Scientist: Here are the two chains, starting with the target, the AHH domain-containing protein from Sphingomonas lacunae (possibly just one domain of it).
Target: MVRRASRGPDVIAPAKTGYQHHHLLPLALARRAQIAQFLASLGPVGFRLTDRQANCLWLPAEERLAWRTGSALHRGPHPRYTEVVAARVERIRSGGQGLSASQRELLALRRLCRLQRVLAHILSGAGPRLVQLNRRDPLRLFQDYSQLDAAIGALHGVNLPVSADG
Starting binder, a 67-residue minibinder: MSLRELVEAIESPAVRAYLESLYRQFEREARSGRFSPGELAIREEKLRRHFAFMGRMAREEAELQAA

Backbone model:
Amino acid sequence: MVRRASRGPDVIAPAKTGYQHHHLLPLALARRAQIAQFLASLGPVGFRLTDRQANCLWLPAEERLAWRTGSALHRGPHPRYTEVVAARVERIRSGGQGLSASQRELLALRRLCRLQRVLAHILSGAGPRLVQLNRRDPLRLFQDYSQLDAAIGALHGVNLPVSADG
Amino acid sequence: MSLRELVEAIESPAVRAYLESLYRQFEREARSGRFSPGELAIREEKLRRHFAFMGRMAREEAELQAA
């Protein structure tokens, strides 16, 4: 049974050789005042950026392992990924026009969960092209977020161009 | 189960158009000669999983907006 609201020390947390925990919605989002306030407002309904079951994905930290598994390489800072995610969280924050406050909260929570699911799907290599997270990745040619953006946009009724190259 | 069947099942125009563009891109790659049959099979299976996933997400989004 997994505790959802908090995580204690990682004394017995499983380690995965050659992998790192990636926060799907990056913790750096909390540095953006409006987003931080928004996410904090969802705390009473159970949303936490630190929820490992909802917001973490094991991603390879070694190039050979990333290539073999088809997953995104997680090694170091990913500021462009954070920018893309921040824009999507901002759309969720500002959405729900015409709904009551409680209805907007439930919609926002559901859409954040959906965003986490889309991110996990694409970063795990299930998308049409390999996606790389880090700008200092030796395979920088694969840091094309247009396909991630296009997938998220299409779910919200917006068709964004995708790169022809992977 | 096929890529075409998965796209045809999509009711959202934006999601369908997005998936159709990916399908056409895959067809061009398949005709290009740049990939072995094994590589194409892997790419096709990844696209099938992606199409199925996007279809599920689109259906859930429509249900959320209808509520």
How does the binder sit?

Colleague: Its second and third helices lie against the target. On helix 3, Glu60 and Glu61 form salt bridges with the target's Arg111, Arg114 and Arg117, while Met54 and Met57 pack nearby, both reaching the target's Leu155. Phe53 covers the target's Val118 and His121, and Lys46, Leu47 and His50 meet its 125–128 loop. On helix 2, Val15 and Tyr18 rest on the target's Ala150, Ala151, Ala154 and Leu155. All of this is computed, not measured: a model predicts the structures and scores their interfaces to give the binding changes.

Scientist: The first step combines Met54 to Phe, Met57 to Tyr and Leu64 to Glu. Met54 packs on the target's Ala151 and Leu155, Met57 on Arg114, Arg117, Val118 and Leu155, and Leu64 on Leu107 and Arg110. What happens?

Colleague: Predicted binding is greatly reduced, so the baseline stays. The model finds no dependable placement for the new side chains. Two larger aromatic rings may simply not fit where flexible methionines did, though the three substitutions can't be separated.

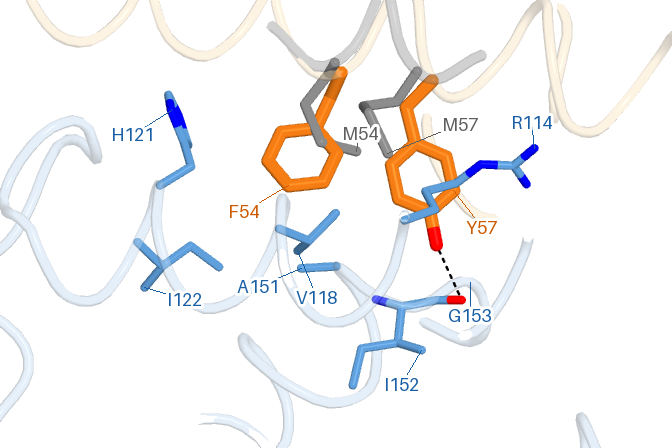
Met57 to Tyr and Met54 to Phe, old side chains gray and new ones orange, with target residues including Arg114, Val118 and Ala151 in blue. Each close-up shows one of several predicted models, with close polar atoms joined by dashes; the text follows the consensus of the predictions, so the two can differ.

Scientist: Next come Leu22 to Asn, Met57 to Glu and Ala66 to Ser. Leu22 packs on the target's Pro128, Met57 has the contacts we just covered, and Ala66 touches nothing steadily. Does that help?

Colleague: It does: predicted affinity is higher, and all three substitutions enter the baseline. Glu57 forms salt bridges with the target's Arg114 and Arg117 and still packs on Arg114 and Leu155. Asn22 stays on Pro128, and Ser66 remains free of contacts. The likely reason is a negative charge placed beside two positive ones.

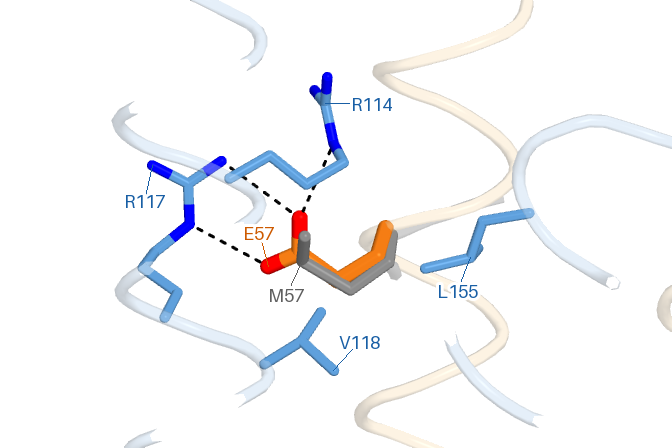
Met57 to Glu, with the target's Arg114, Arg117, Val118 and Leu155.

Scientist: Now Phe53 to Met, Met54 to Gly and Ala58 to His. In the baseline, Phe53 packs on the target's Arg117, Val118 and His121, Met54 on Ala151 and Leu155, and Ala58 only grazes Leu155.

Colleague: This variant is predicted to bind much more weakly, and it is dropped. None of the three new residues has a trustworthy position. Glycine has no side chain to replace methionine's packing, which may be part of the cause.

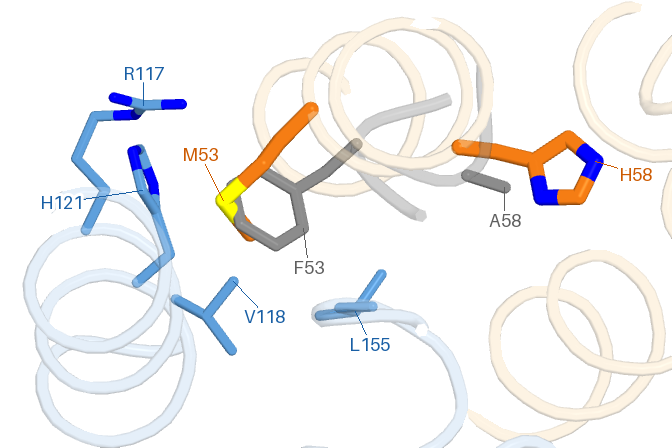
Phe53 to Met and Ala58 to His, with the target's Arg117, Val118, His121 and Leu155.

Scientist: What about His50 to Gln with Met54 to Arg? His50 hydrogen-bonds to the target's His121 and packs on Gly127 and Pro128; Met54 is still on Ala151 and Leu155.

Colleague: Again a large predicted loss, with no reliable pose for either residue. The baseline is kept. Arginine brings a positive charge to a greasy contact on a surface already rich in arginine, a plausible source of trouble.

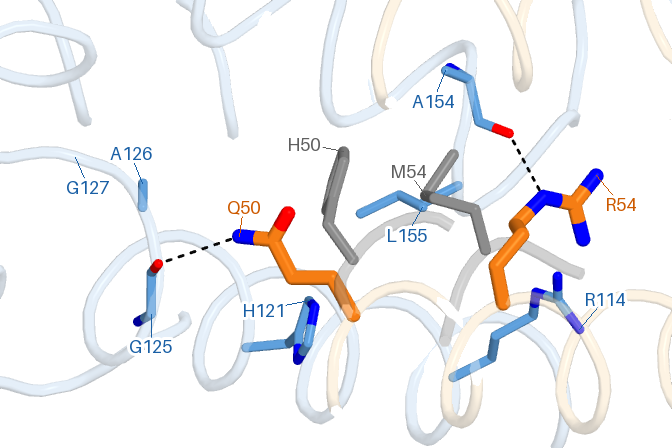
His50 to Gln and Met54 to Arg, with target residues including His121, Gly127 and Leu155.

Scientist: The following step has Leu47 to Glu, Phe53 to Asn and Glu61 to Phe. Leu47 packs on the target's Pro128, Phe53 on Arg117, Val118 and His121, and Glu61 bridges Arg111 and Arg114.

Colleague: Predicted affinity is far lower, and the baseline stands. The whole binder shifts. Phe61 finds new packing on the target's Arg114 and on residues 154 to 157, but Glu47 hardly meets Gly125 and Asn53 keeps only His121. Tyr18 also loses Ala150 and Ala154. Swapping greasy side chains for polar ones at 47 and 53, and losing a charge at 61, probably all count.

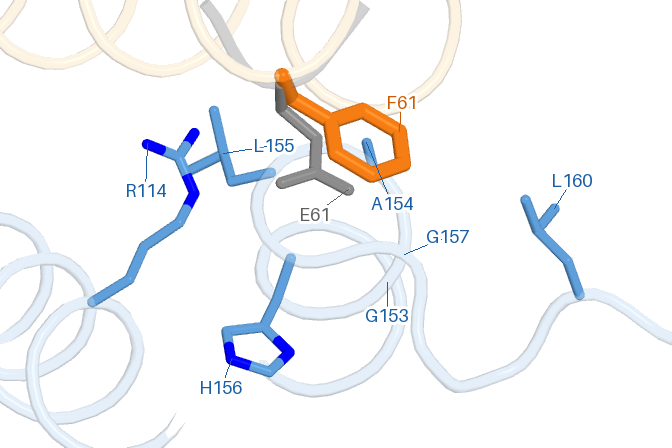
Glu61 to Phe, the old binder laid onto the new pose, with target residues including Arg114, Leu155 and His156.

Scientist: Leu40 to Ile and Arg48 to Ala are next. Neither old residue has a steady contact with the target. Can they matter?

Colleague: Predicted binding is improved, and both are carried forward. Ile40 and Ala48 still touch nothing. Elsewhere, Asn22 gains a hydrogen bond to the target's Gln147, and Glu61 adds packing on Arg111 and Arg114. The contacts don't show how the substitutions would cause that.

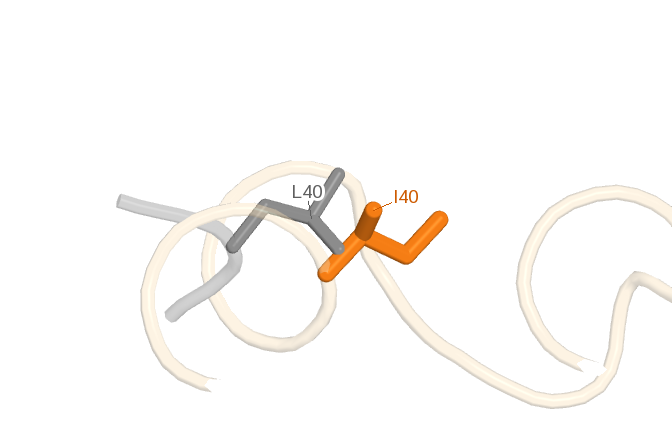
Leu40 to Ile, with no target residue close enough to be drawn.

Scientist: Then Asn22 to Thr and Glu57 to Asp. Asn22 packs on the target's Pro128 and hydrogen-bonds to Gln147, while Glu57 bridges Arg114 and Arg117 and packs on Arg114 and Leu155.

Colleague: The pair is predicted to bind much more weakly, so the baseline is unchanged. Thr22 keeps Pro128 but not Gln147. Asp57 keeps its bridge to Arg117 and loses the one to Arg114. Aspartate is shorter than glutamate, which may explain the lost reach.

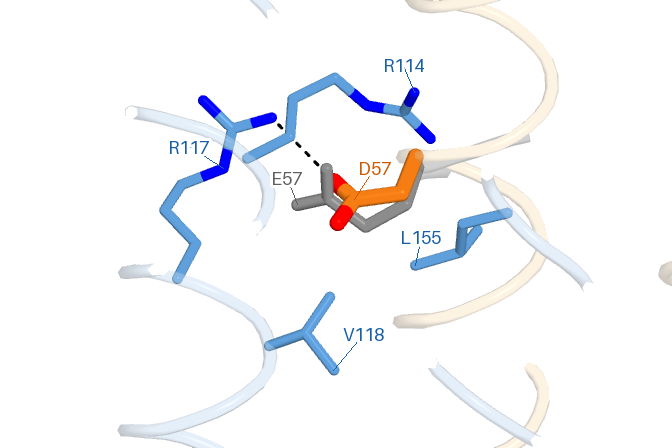
Glu57 to Asp, with the target's Arg114, Arg117, Val118 and Leu155.

Scientist: Glu57 to Asp returns, now with Glu29 to Lys and Gln65 to Met. Glu29 forms a salt bridge with the target's Arg129, and Gln65 only brushes Arg111.

Colleague: The predicted loss is large here too, and the step is not kept. No new side chain can be placed with confidence. Lys29 would set positive against positive at Arg129, a likely contributor alongside the shorter Asp57.

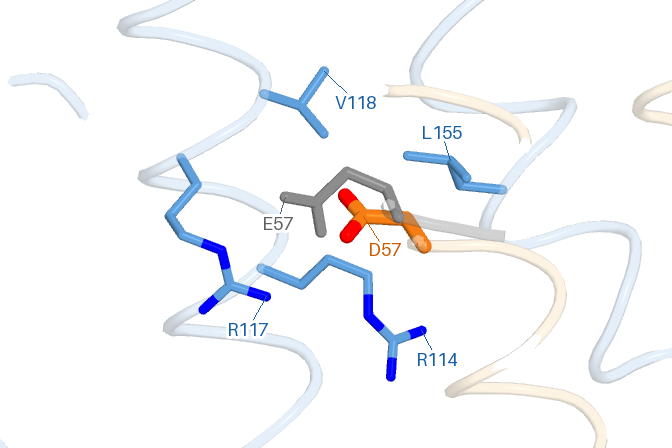
Glu57 to Asp, this time from the step with Glu29 to Lys and Gln65 to Met, with the target's Arg114, Arg117, Val118 and Leu155.

Scientist: A milder-looking change at 54: Met54 to Leu, with Gln65 to Glu. Met54 packs on the target's Ala151 and Leu155, and Gln65 is still just brushing Arg111.

Colleague: Predicted binding is reduced, though less drastically, and the baseline remains. Glu65 does gain a salt bridge with Arg111. However, Leu54 keeps Leu155 and loses Ala151, and Leu64 comes off Leu107. Leucine's shorter side chain may leave that contact underfilled.

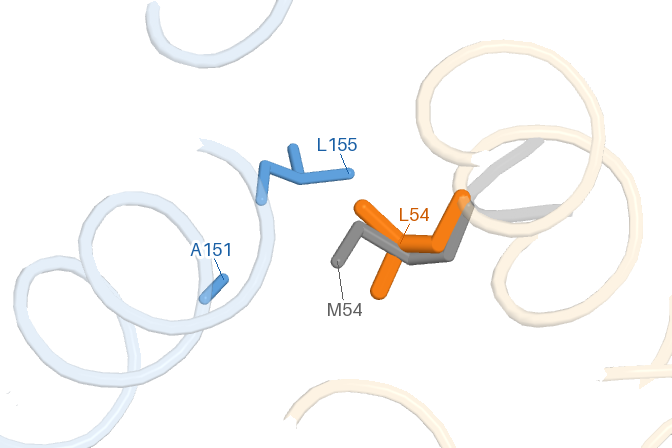
Met54 to Leu, with the target's Ala151 and Leu155.

Scientist: Gln25 to Thr, Glu29 to Tyr and Phe53 to Thr come together next. Gln25 barely meets the target's Arg129, Glu29 bridges that same arginine, and Phe53 covers Arg117, Val118 and His121.

Colleague: Predicted affinity falls sharply; nothing is adopted. The pose moves. Thr25 now packs on Pro128 and Arg129, but Tyr29 has no steady contact and Thr53 scarcely reaches Arg117. A small threonine can't cover what a phenylalanine ring did, and that probably matters.

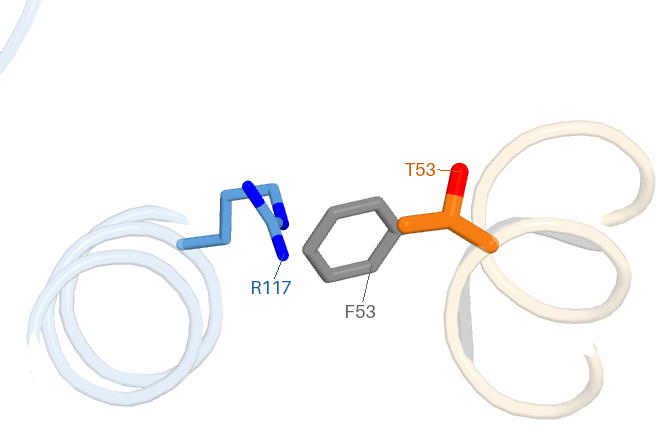
Phe53 to Thr, the old binder laid onto the new pose, with the target's Arg117.

Scientist: And Glu8 to Asp, Tyr23 to Leu and Phe35 to Val? None of the old residues touches the target steadily.

Colleague: Predicted binding is unchanged, and the baseline stays as it is. The new residues make no contact either, which fits the flat result. Asn22 loses its hydrogen bond to Gln147 here, so that bond doesn't look decisive.

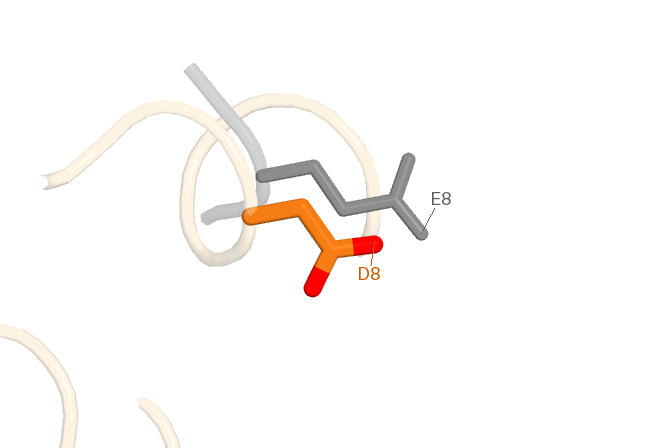
Glu8 to Asp, with no target residue close enough to be drawn.

Scientist: Back to helix 2, with Val15 to Leu and Tyr18 to Phe, plus Gln65 to Tyr. Val15 packs on the target's Ala154 and Leu155, Tyr18 on Ala150, Ala151 and Ala154, and Gln65 grazes Arg111.

Colleague: The trio is predicted to bind more weakly, and the baseline is retained. Tyr65 gains a hydrogen bond to Arg111 and packs on Asn159. Yet Leu15 loses Leu155 and Phe18 loses Ala154. Poorer packing on helix 2 may outweigh the gain at 65.

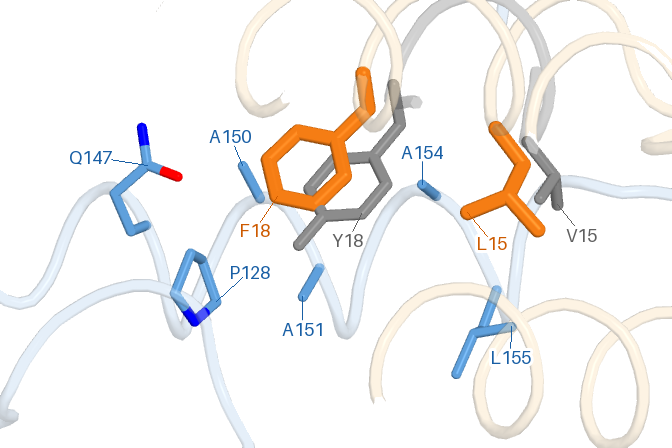
Tyr18 to Phe and Val15 to Leu, with target residues including Ala150, Ala154 and Leu155.

Scientist: Now Glu57 to Val and Glu61 to Leu, again with Gln65 to Tyr. Glu57 bridges the target's Arg114 and Arg117, and Glu61 bridges Arg111 and Arg114.

Colleague: A large drop in predicted affinity, and the step is set aside. Val57 and Leu61 both pack on Arg114 and Leu155, and Tyr65 on Leu107 and Asn159, so contact is plentiful. What is missing is two negative charges facing the arginines, the likeliest reason.

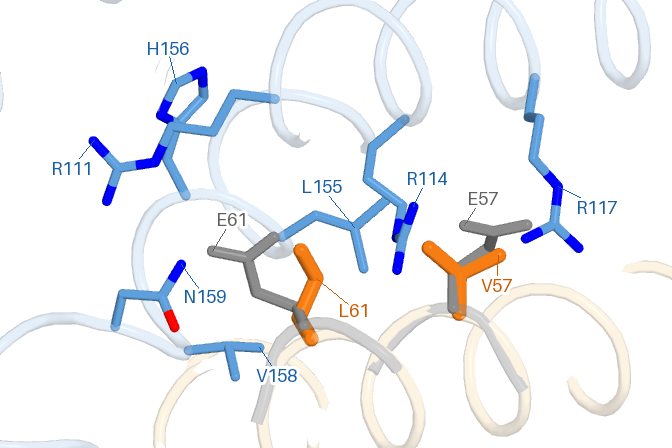
Glu61 to Leu and Glu57 to Val, with target residues including Arg111, Arg114, Arg117 and Leu155.

Scientist: Lys46 to Arg, Phe53 to Leu and Glu60 to Arg follow. Lys46 hydrogen-bonds to the backbone of the target's Gly125 and packs on Ala126, Phe53 is on Arg117, Val118 and His121, and Glu60 bridges Arg114 and Arg117.

Colleague: Much weaker binding is predicted, without a convincing pose for any of the three. The baseline holds. Arg60 reverses the charge opposite two arginines, so repulsion is a reasonable suspect.

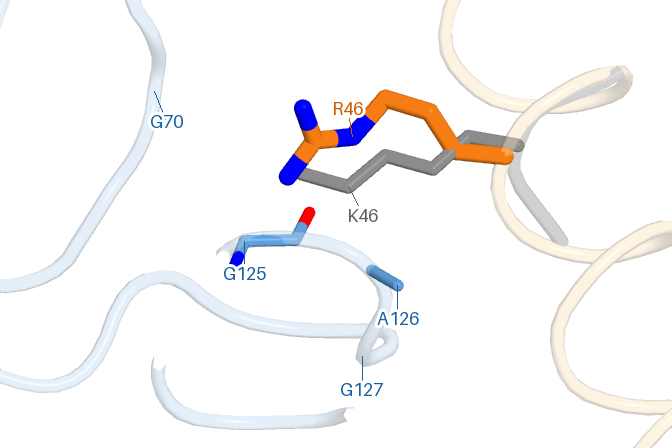
Lys46 to Arg, the variant laid onto the earlier design's pose, with the target's Gly70, Gly125, Ala126 and Gly127.

Scientist: Ile10 to Val and Ala14 to Glu next. Ile10 touches nothing steadily, and Ala14 packs on the target's Ala154.

Colleague: There is no real change in predicted binding, so neither is adopted. Glu14 still packs on Ala154 and Val10 stays clear of the target, consistent with that result.

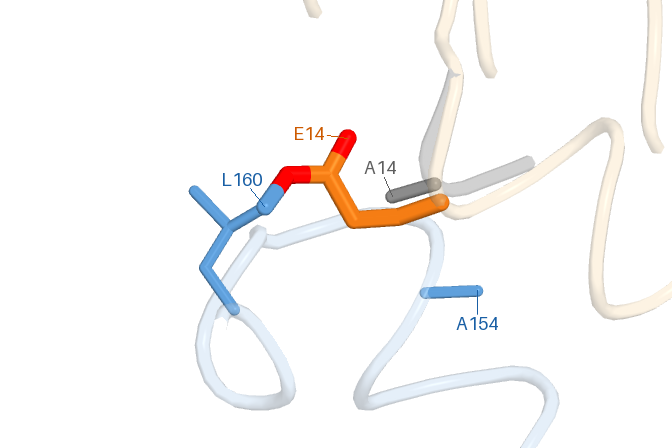
Ala14 to Glu, with the target's Ala154 and Leu160.

Scientist: Ala14 to Glu reappears, with Val7 to Ile and Glu60 to Asp. Val7 makes no steady contact, and Glu60 bridges the target's Arg114 and Arg117.

Colleague: This time predicted binding is improved, and all three join the baseline. Asp60 keeps both salt bridges, and Glu14 keeps Ala154. Glu61 gives up some packing on Arg111, so the contacts don't account for the gain.

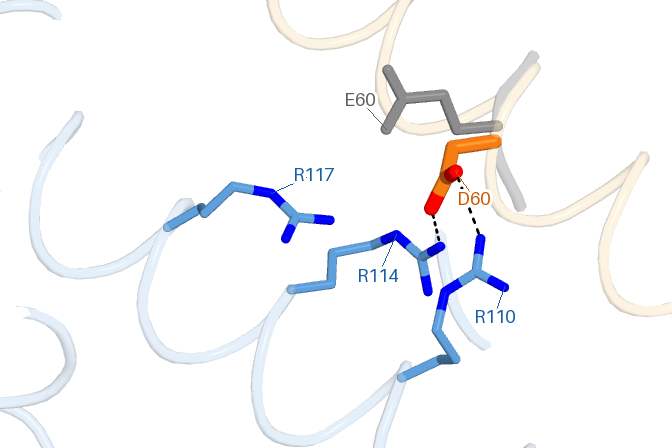
Glu60 to Asp, with the target's Arg110, Arg114 and Arg117.

Scientist: From that baseline: Glu14 to Asp, Leu47 to Phe and Glu57 to Ile. Glu14 packs on the target's Ala154, Leu47 on Pro128, and Glu57 has its two arginine bridges.

Colleague: Predicted affinity is far lower, and the baseline stays put. Asp14 and Phe47 keep their contacts, and Ile57 packs on Arg114, Arg117 and Leu155. But position 57 has lost its charge, and Asp60 no longer bridges Arg114. Packing alone apparently doesn't replace the charge.

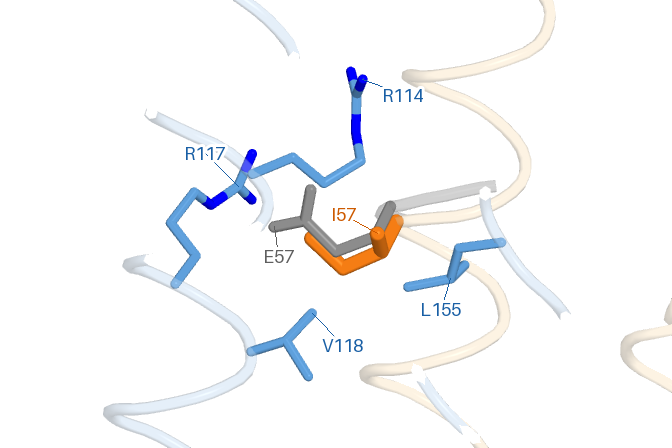
Glu57 to Ile, with the target's Arg114, Arg117, Val118 and Leu155.

Scientist: And Val15 to Ala, Arg43 to Asn and Ala58 to Ser? Val15 packs on the target's Ala154 and Leu155, Arg43 has no steady contact, and Ala58 grazes Leu155.

Colleague: It is predicted to bind much more weakly, and is not carried forward. The pose shifts: Ala15 keeps only Ala154, Glu14 leaves Ala154, and Asp60 loses Arg117. Alanine's smaller side chain may leave helix 2 poorly anchored.

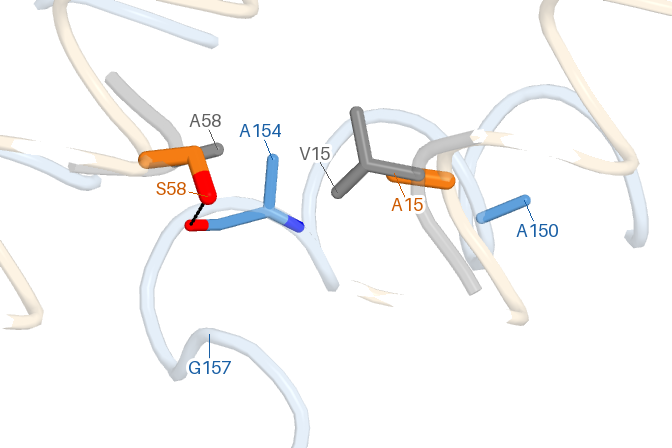
Val15 to Ala and Ala58 to Ser, the old binder laid onto the new pose, with the target's Ala150, Ala154 and Gly157.

Scientist: So which design is best overall?

Colleague: The baseline from the step that brought in Ile7, Glu14 and Asp60. It is predicted to bind far more tightly than the start.
Best design: MSLRELIEAIESPEVRAYLESNYRQFEREARSGRFSPGEIAIREEKLARHFAFMGREARDEAELQSA

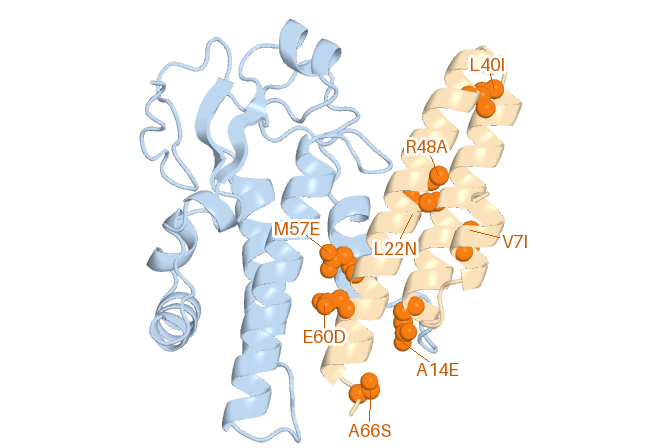
The whole final complex, target pale blue and binder pale orange, with side chains that differ from the start as orange spheres.

Scientist: What does this target want from a binder, then?

Colleague: The predictions favor negative charge on helix 3 facing the target's Arg111, Arg114 and Arg117. Position 57 is the clearest case: glutamate came in with a gain, while every step replacing it with aspartate, valine or isoleucine loses heavily. Position 60 seems to accept glutamate or aspartate, and 61 is best left as glutamate. Beside them, the predictions favor Phe53 over the target's Val118 and His121, and Met54 against Ala151 and Leu155; every step altering either one does worse. Val15 and Tyr18 suit the small alanines on helix 2's side, and Lys46, Leu47 and His50 suit the 125–128 loop, though the evidence there is thinner. What to avoid is positive charge facing the arginines, greasy replacements for the acids, and resized side chains in the packed spots. Keep some doubt throughout, because substitutions always came in groups, and some gains came with residues that touch nothing.